# Minibinder replacements against a bacterial transcriptional repressor

The target was a bacterial transcriptional repressor.

Target sequence: MNKVDADQVVASQLRAVSQRYTNNRRRLVSILLSSSKPLTINQILEVDQGLAQSSVYRNLVVLEEAGSVVRIITNDDHARYELAENILEHHHHIICSPCGEIIDFHLADHVESTLEVSLQEIADQLGFTLDNHRLDLIGTCSSCNSS

Starting binder: SEEEAEELEEILRDAALIRQLMDEHGPESPYSEEELEMLFHMAEEAVARGDIPMARRILDILLNALVQL

Folding the sequences together gives this model.
Amino acid sequence: MNKVDADQVVASQLRAVSQRYTNNRRRLVSILLSSSKPLTINQILEVDQGLAQSSVYRNLVVLEEAGSVVRIITNDDHARYELAENILEHHHHIICSPCGEIIDFHLADHVESTLEVSLQEIADQLGFTLDNHRLDLIGTCSSCNSS
Amino acid sequence: SEEEAEELEEILRDAALIRQLMDEHGPESPYSEEELEMLFHMAEEAVARGDIPMARRILDILLNALVQL
Repeated sequence: MNKVDADQVVASQLRAVSQRYTNNRRRLVSILLSSSKPLTINQILEVDQGLAQSSVYRNLVVLEEAGSVVRIITNDDHARYELAENILEHHHHIICSPCGEIIDFHLADHVESTLEVSLQEIADQLGFTLDNHRLDLIGTCSSCNSS
Repeated sequence: SEEEAEELEEILRDAALIRQLMDEHGPESPYSEEELEMLFHMAEEAVARGDIPMARRILDILLNALVQL
């Protein structure tokens, strides 16, 4: 999704919870839109050193409450943030269990479609209405393998 | 200016969040309750005198003491 379309979705979601799309929130969304991976607050501050840590923390809480941002919990003590799937296209995560590194990846479109059909069949058999799915790969990154 | 007014609004909302976190008995802090209150008062004074960089530095110290980021 391009920046203009992402801003329109985020502005609409913020309006629904009586919040404004401030300049600091636009800066956060831009950083997350351009990233190939979910980011910690420290990583966000590395990208835009003009943001204040307390401002980033507060605005991520608001964006999460509005449904524009999702918080990802890993096996380390640091939360990571990315834009919600209604803004970013559907994707999956590979996670390093030793260090908590996360990288986004996509399956080929035909593989994703086949997977979705199979998952929908399982949800139907179990009497669920399927909202979404998550597929995480768990492993060890190159840095952790080298140590 | 409009940019200055927005920055002031942002730092006041950041301070309000920090006040809320102090009141909620968050994670164990390296500072005593009295030390946290002193730091918060110093941040309020920095805002009142227009020293935004100092206010930001103090609020960052408080945030790191109150939450795991």

All structures and binding outcomes here were computed predictions, not measurements.

## Trial 1: Leu17→Phe, Leu21→Lys and Leu63→Asn

In the binder's first helix, Leu17 lay against target Tyr57 and Arg58, and Leu21 grazed Tyr57. In its third helix, Leu63 touched target Gln53, Ser54 and Tyr57. It would seem that these replacements left predicted affinity lower than in the starting design, which remained the baseline. No reliable binding pose emerged. Disturbing the nonpolar cover around Tyr57 may have been responsible, though no replacement could be singled out.

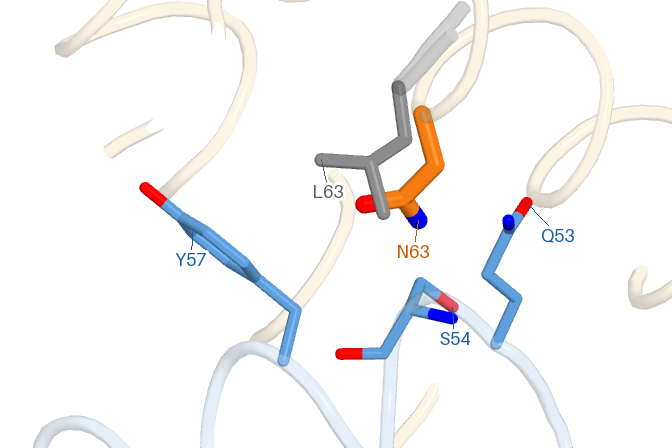
Leu63→Asn overlaid on the earlier pose near target Gln53, Ser54 and Tyr57, with the old side chain gray, the new one orange and target residues blue. Each close-up shows one of several predicted models, with close polar atoms joined by dashes; some don't hold up in repeat predictions, and the text doesn't count them.

## Trial 2: Arg13→Ala

Binder Arg13, in the first helix, rested against target Arg58. Note re Arg13→Ala: it improved predicted affinity and entered the baseline. Alanine kept that contact, probably while relieving repulsion between like charges. Binder Asp14 lost its hydrogen bonds to target Ser54 and Ser55, while binder Asp60 gained contact with target Gln53 and a further hydrogen bond to Ser54.

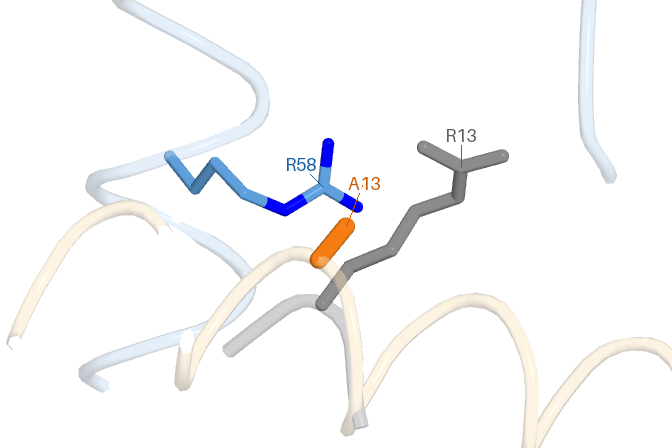
Arg13→Ala beside target Arg58.

## Trial 3: Leu69→Val

The binder's terminal Leu69 touched target Gln53 and Tyr57, and its backbone hydrogen-bonded to target His78. Once Leu69→Val was made, the predicted interaction stayed about the same, and leucine was retained. Valine kept the Gln53 and His78 contacts and traded Tyr57 for target Ile41, apparently a comparable nonpolar partner.

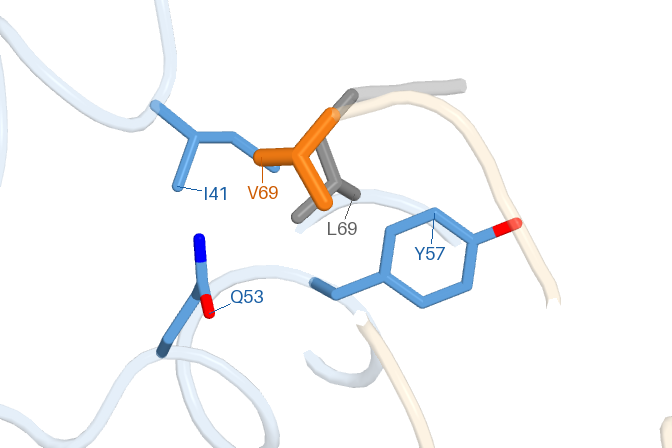
Leu69→Val with target Ile41, Gln53 and Tyr57.

## Trial 4: Glu10→Lys

Binder Glu10, in the first helix, formed hydrogen bonds to target Thr22, Asn24, Ser55 and Asn59, and a salt bridge with Arg58. It would seem that Glu10→Lys left predicted affinity far lower, so it was dropped. The variant had no dependable pose. Lysine cannot accept hydrogen bonds as a carboxylate does, and would probably repel Arg58.

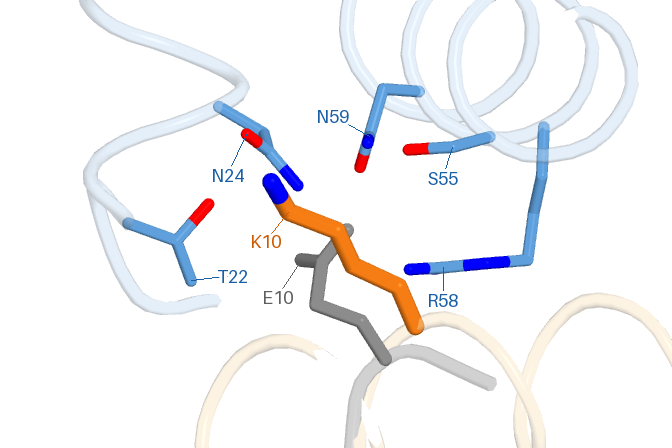
Glu10→Lys overlaid on the earlier pose among target Thr22, Asn24, Ser55, Arg58 and Asn59.

## Trial 5: Glu10→Ser, Leu59→Ile and Leu69→Phe

Binder Glu10 held the polar network around target Arg58, third-helix Leu59 brushed target Ser54, and Leu69 met target Gln53, Tyr57 and His78. Note re this combination: it greatly weakened predicted affinity and was discarded. Again no pose could be trusted. Loss of the carboxylate would fit the previous trial, but the other replacements may also have contributed.

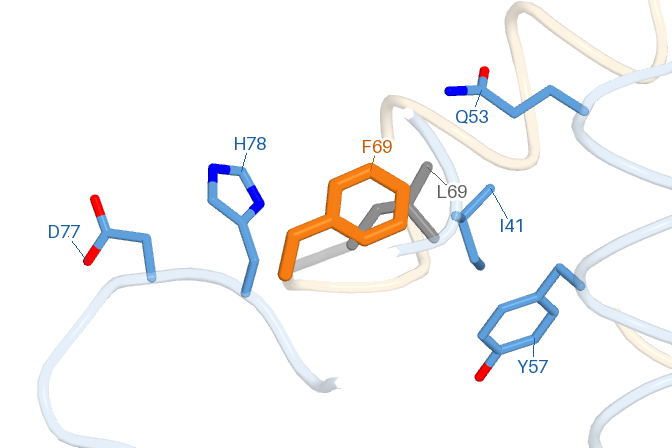
Leu69→Phe overlaid on the earlier pose near target Ile41, Gln53, Tyr57, Asp77 and His78.

## Trial 6: Glu9→Lys

Binder Glu9, in the first helix, formed a salt bridge with target Arg20. Once Glu9→Lys was made, the modelled interaction was essentially preserved, and the baseline stood. Lysine found no lasting partner, while binder Asp14 regained a hydrogen bond to target Ser54. The salt bridge appeared dispensable, perhaps because binder Glu6 also paired with Arg20.

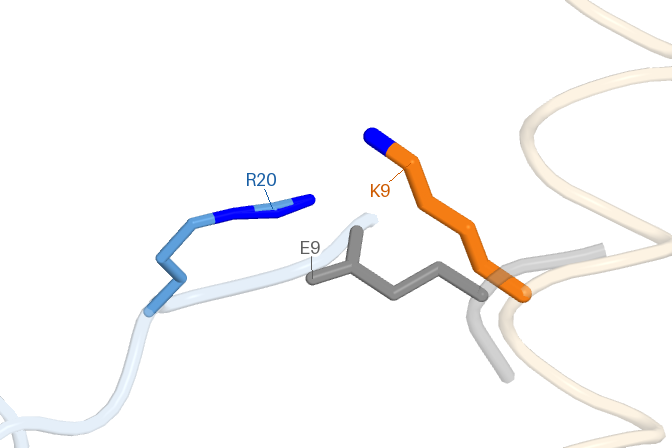
Glu9→Lys beside target Arg20.

## Trial 7: Leu63→Ser

Binder Leu63 sat against target Gln53, Ser54 and Tyr57. It would seem that Leu63→Ser left computed affinity lower, and leucine stayed. Serine touched Ser54 and hydrogen-bonded to Gln53 but did not reach Tyr57. Binder Leu69 also left Tyr57, for target Ile41, and binder Asn64 lost its hydrogen bond to Gln53. A small polar group probably could not replace leucine's cover of the aromatic ring.

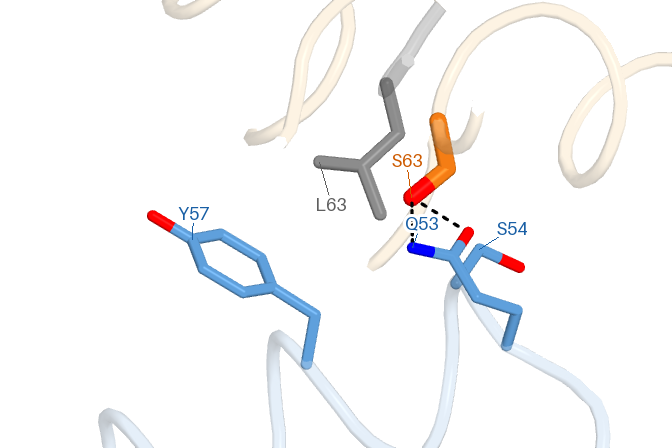
Leu63→Ser with target Gln53, Ser54 and Tyr57.

## Trial 8: Leu17→Met

Binder Leu17 lay against target Tyr57 and Arg58. Note re Leu17→Met: it improved predicted affinity and was carried forward. Methionine had the same partners, so the contacts alone did not explain the gain. Its flexible, unbranched chain may have fitted them more closely.

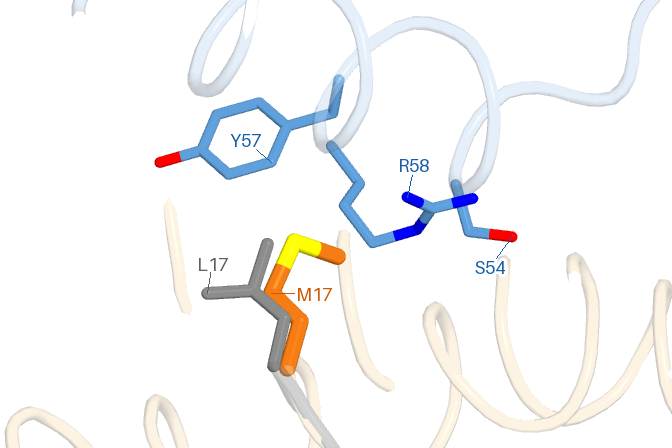
Leu17→Met with target Ser54, Tyr57 and Arg58.

## Trial 9: Glu6→Phe

Binder Glu6, early in the first helix, paired with target Arg20, touched Thr22 and hydrogen-bonded to the Asn23 backbone. Once Glu6→Phe was made, the predicted interaction held roughly steady, and glutamate was kept. Phenylalanine retained only the Thr22 contact, suggesting that the polar bonds at this edge contributed little.

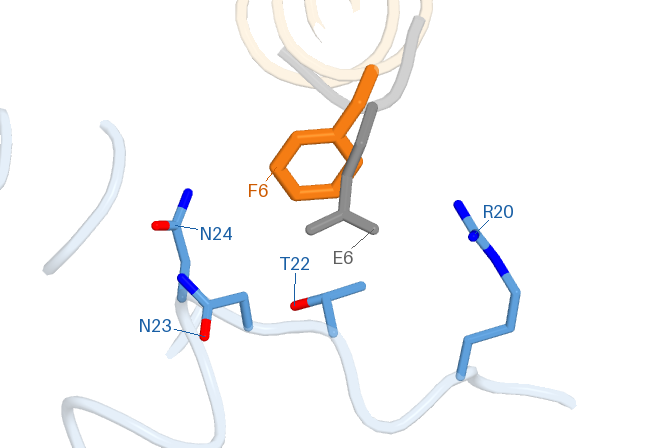
Glu6→Phe near target Arg20, Thr22, Asn23 and Asn24.

## Trial 10: Glu28→Gln

Binder Glu28 occupied a loop and had no persistent target contact. It would seem that Glu28→Gln left predicted affinity about where it was, so the baseline did not change. Glutamine also stayed clear of the target, which probably made the charge unimportant.

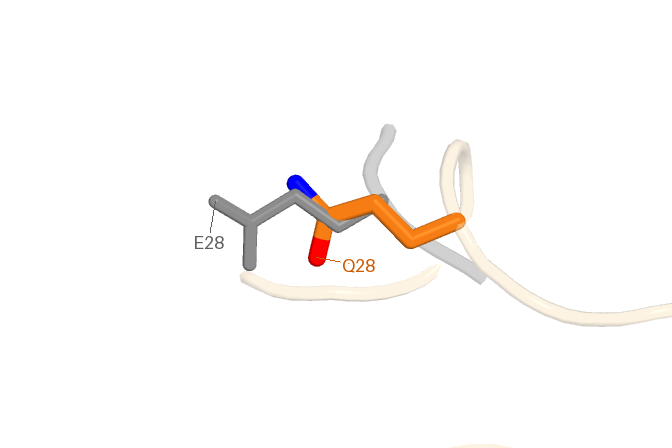
Glu28→Gln, with no target residue near enough to draw.

## Trial 11: Leu69→Ala

Binder Leu69 touched target Gln53 and Tyr57 and bonded through its backbone to His78. Note re Leu69→Ala: it sharply weakened predicted affinity and was rejected. Alanine held no stable contact, even through its backbone. Since valine had been tolerated, the terminus seemed to need more nonpolar bulk than a methyl group to stay seated.

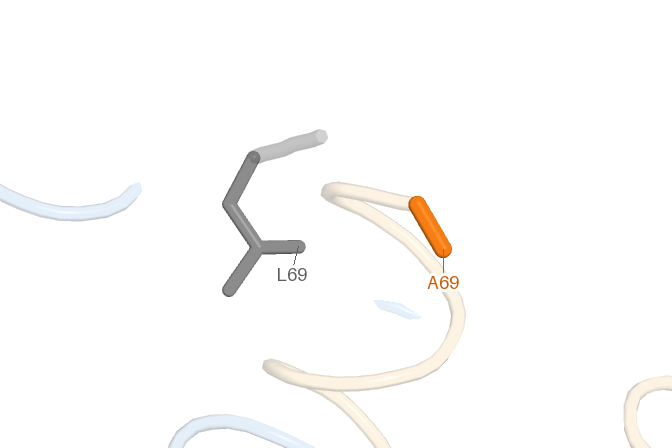
Leu69→Ala, with the old binder overlaid on the new pose and no target residue within drawing range.

## Trial 12: Arg56→Asn, Gln68→Pro and Leu69→Val

Binder Arg56, in the third helix, touched target Ala52. In the tail, Gln68 met target Asp77 and hydrogen-bonded to His78, while Leu69 contacted target Gln53, Tyr57 and His78. Once these replacements were made, the computed interaction was largely preserved, and none was adopted. Asparagine still touched Ala52, proline made no steady contact, and valine rested on target Ile41. The tail's hydrogen bonds therefore seemed expendable in this combination.

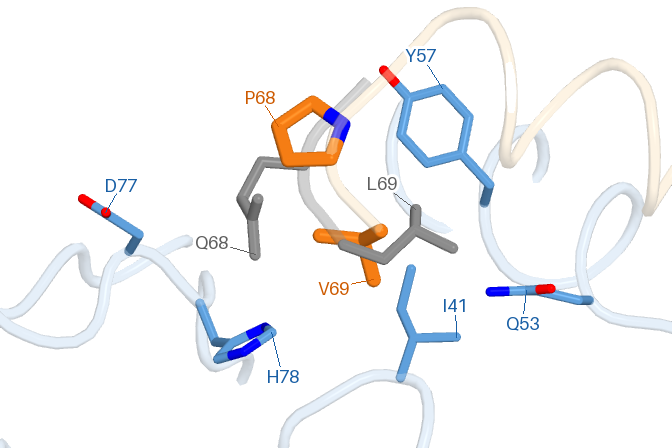
Leu69→Val and Gln68→Pro near target Ile41, Gln53, Tyr57, Asp77 and His78.

## Trial 13: Glu2→Pro, Arg56→Asn and Asp60→Ser

Binder Glu2 had no regular target partner, and Arg56 touched target Ala52. Third-helix Asp60 lay against target Gln53 and hydrogen-bonded to Ser54. It would seem that this set left predicted affinity higher, and all three replacements joined the baseline.

Proline stayed off the target, asparagine kept the Ala52 contact, and serine hydrogen-bonded to Gln53. Binder Glu10 gained packing against target Asn24, and Leu69 formed a backbone-to-backbone hydrogen bond with target Ala79. Smaller neutral residues may have let the third helix settle better, but individual contributions were unresolved.

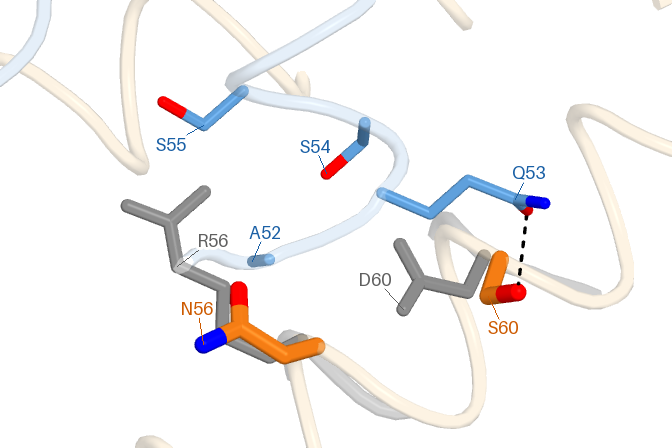
Asp60→Ser and Arg56→Asn near target Ala52, Gln53, Ser54 and Ser55.

## Trial 14: His25→Tyr

Binder His25, in a loop, made no sustained target contact. Note re His25→Tyr: it left predicted affinity much as it was and was not kept. Tyrosine found no partner either. The newly gained contacts with target Asn24 and Ala79 disappeared, suggesting that neither was essential.

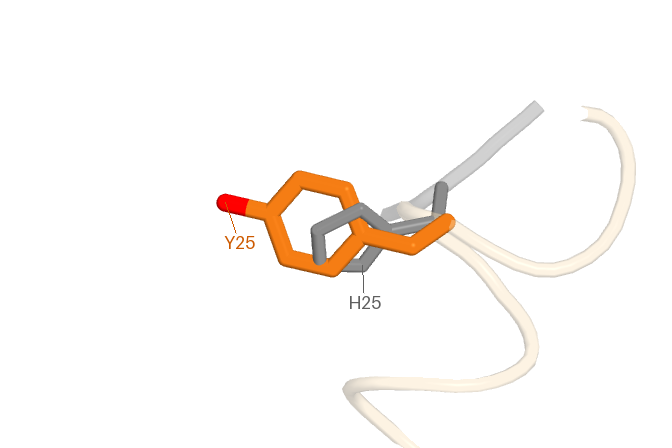
His25→Tyr, with no target residue close enough to show.

## Trial 15: Glu33→Gln

Binder Glu33, in the second helix, did not engage the target. Once Glu33→Gln was made, the modelled interaction remained comparable, and the baseline stood. Glutamine was equally uninvolved, consistent with a position outside the interface.

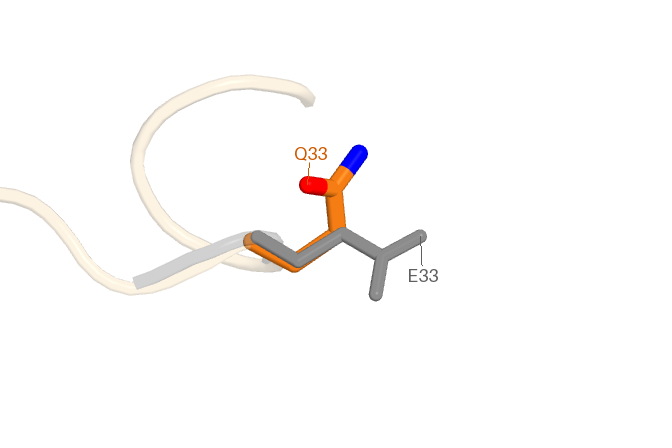
Glu33→Gln, with no target residue in drawing range.

## Trial 16: Asp23→Glu, Met42→Gln and Leu69→Val

Binder Asp23 and Met42, in the first and second helices, lacked steady target contacts. Leu69 touched target Gln53 and Tyr57 and bonded to the Ala79 backbone. It would seem that these replacements left predicted affinity near the baseline's, and they were set aside. Glu23 and Gln42 stayed off the target. Valine met target Ile41 and hydrogen-bonded through its backbone to His78, again apparently an adequate alternative.

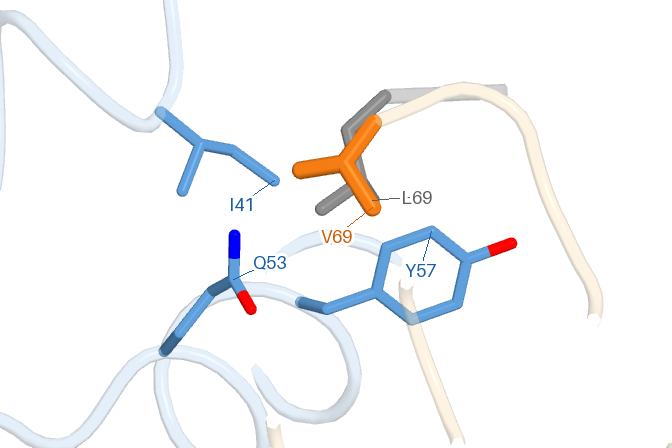
Leu69→Val beside target Ile41, Gln53 and Tyr57.

## Trial 17: Leu63→Asp

Binder Leu63 now rested on target Gln53 and Tyr57. Note re Leu63→Asp: it greatly weakened predicted affinity and was discarded. Aspartate hydrogen-bonded to target Gln53 and Ser54 but lost Tyr57, and binder Glu10 lost contacts around target Asn24, Ser55 and Arg58. As with serine, polar bonds apparently could not replace nonpolar packing, and partly burying a charge may have added to the cost.

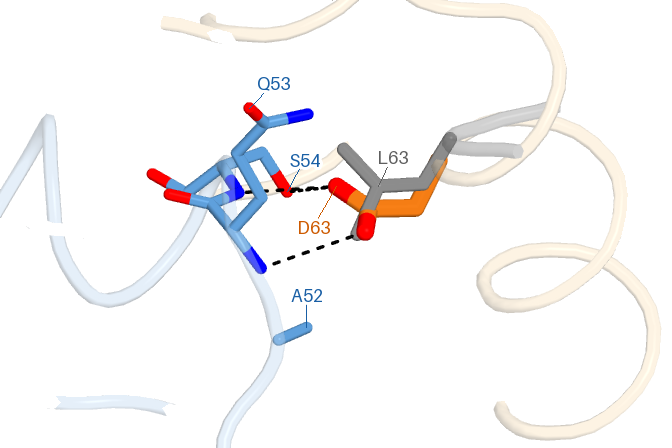
Leu63→Asp near target Ala52, Gln53 and Ser54, with the old binder overlaid on the new pose.

## The final design and what the target wants

The best design came from trial 13 and carried Glu2→Pro, Arg13→Ala, Leu17→Met, Arg56→Asn and Asp60→Ser. Its interface was modelled with confidence, and its predicted binding was far better than the starting design's.

Final binder: SPEEAEELEEILADAAMIRQLMDEHGPESPYSEEELEMLFHMAEEAVARGDIPMANRILSILLNALVQL

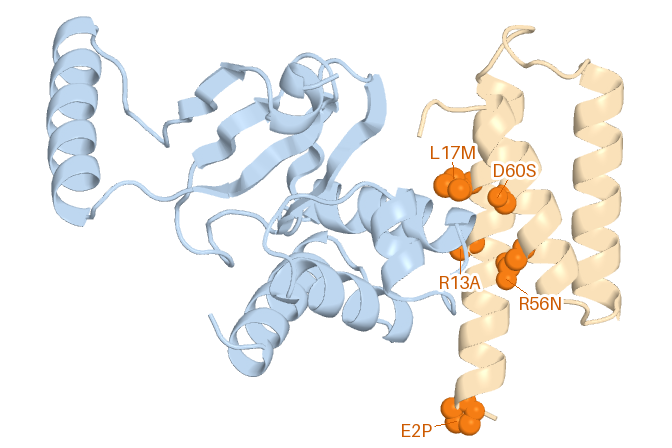
The final complex, with the target pale blue, the binder pale orange and side chains differing from the start as orange spheres.

The predictions favored acidic side chains at target Arg58. Binder Glu10 paired with it while hydrogen-bonding to target Asn24, Ser55 and Asn59. Binder Asp14 also paired with it but was never varied. Nearby, position 13 did better small and uncharged.

Around target Tyr57, the predictions favored nonpolar side chains: methionine at binder position 17, leucine at 63, and leucine at 69, where valine could serve by reaching target Ile41. Binder Asn56 and Ser60 suited target Ala52 and Gln53, though they were favored only as part of a set. Binder positions 6 and 9 were tolerant, and isolated replacements away from the interface changed little.

The predictions argued against a positive charge at binder position 10 or 13, a polar or acidic residue at 63, and a side chain as small as alanine at 69.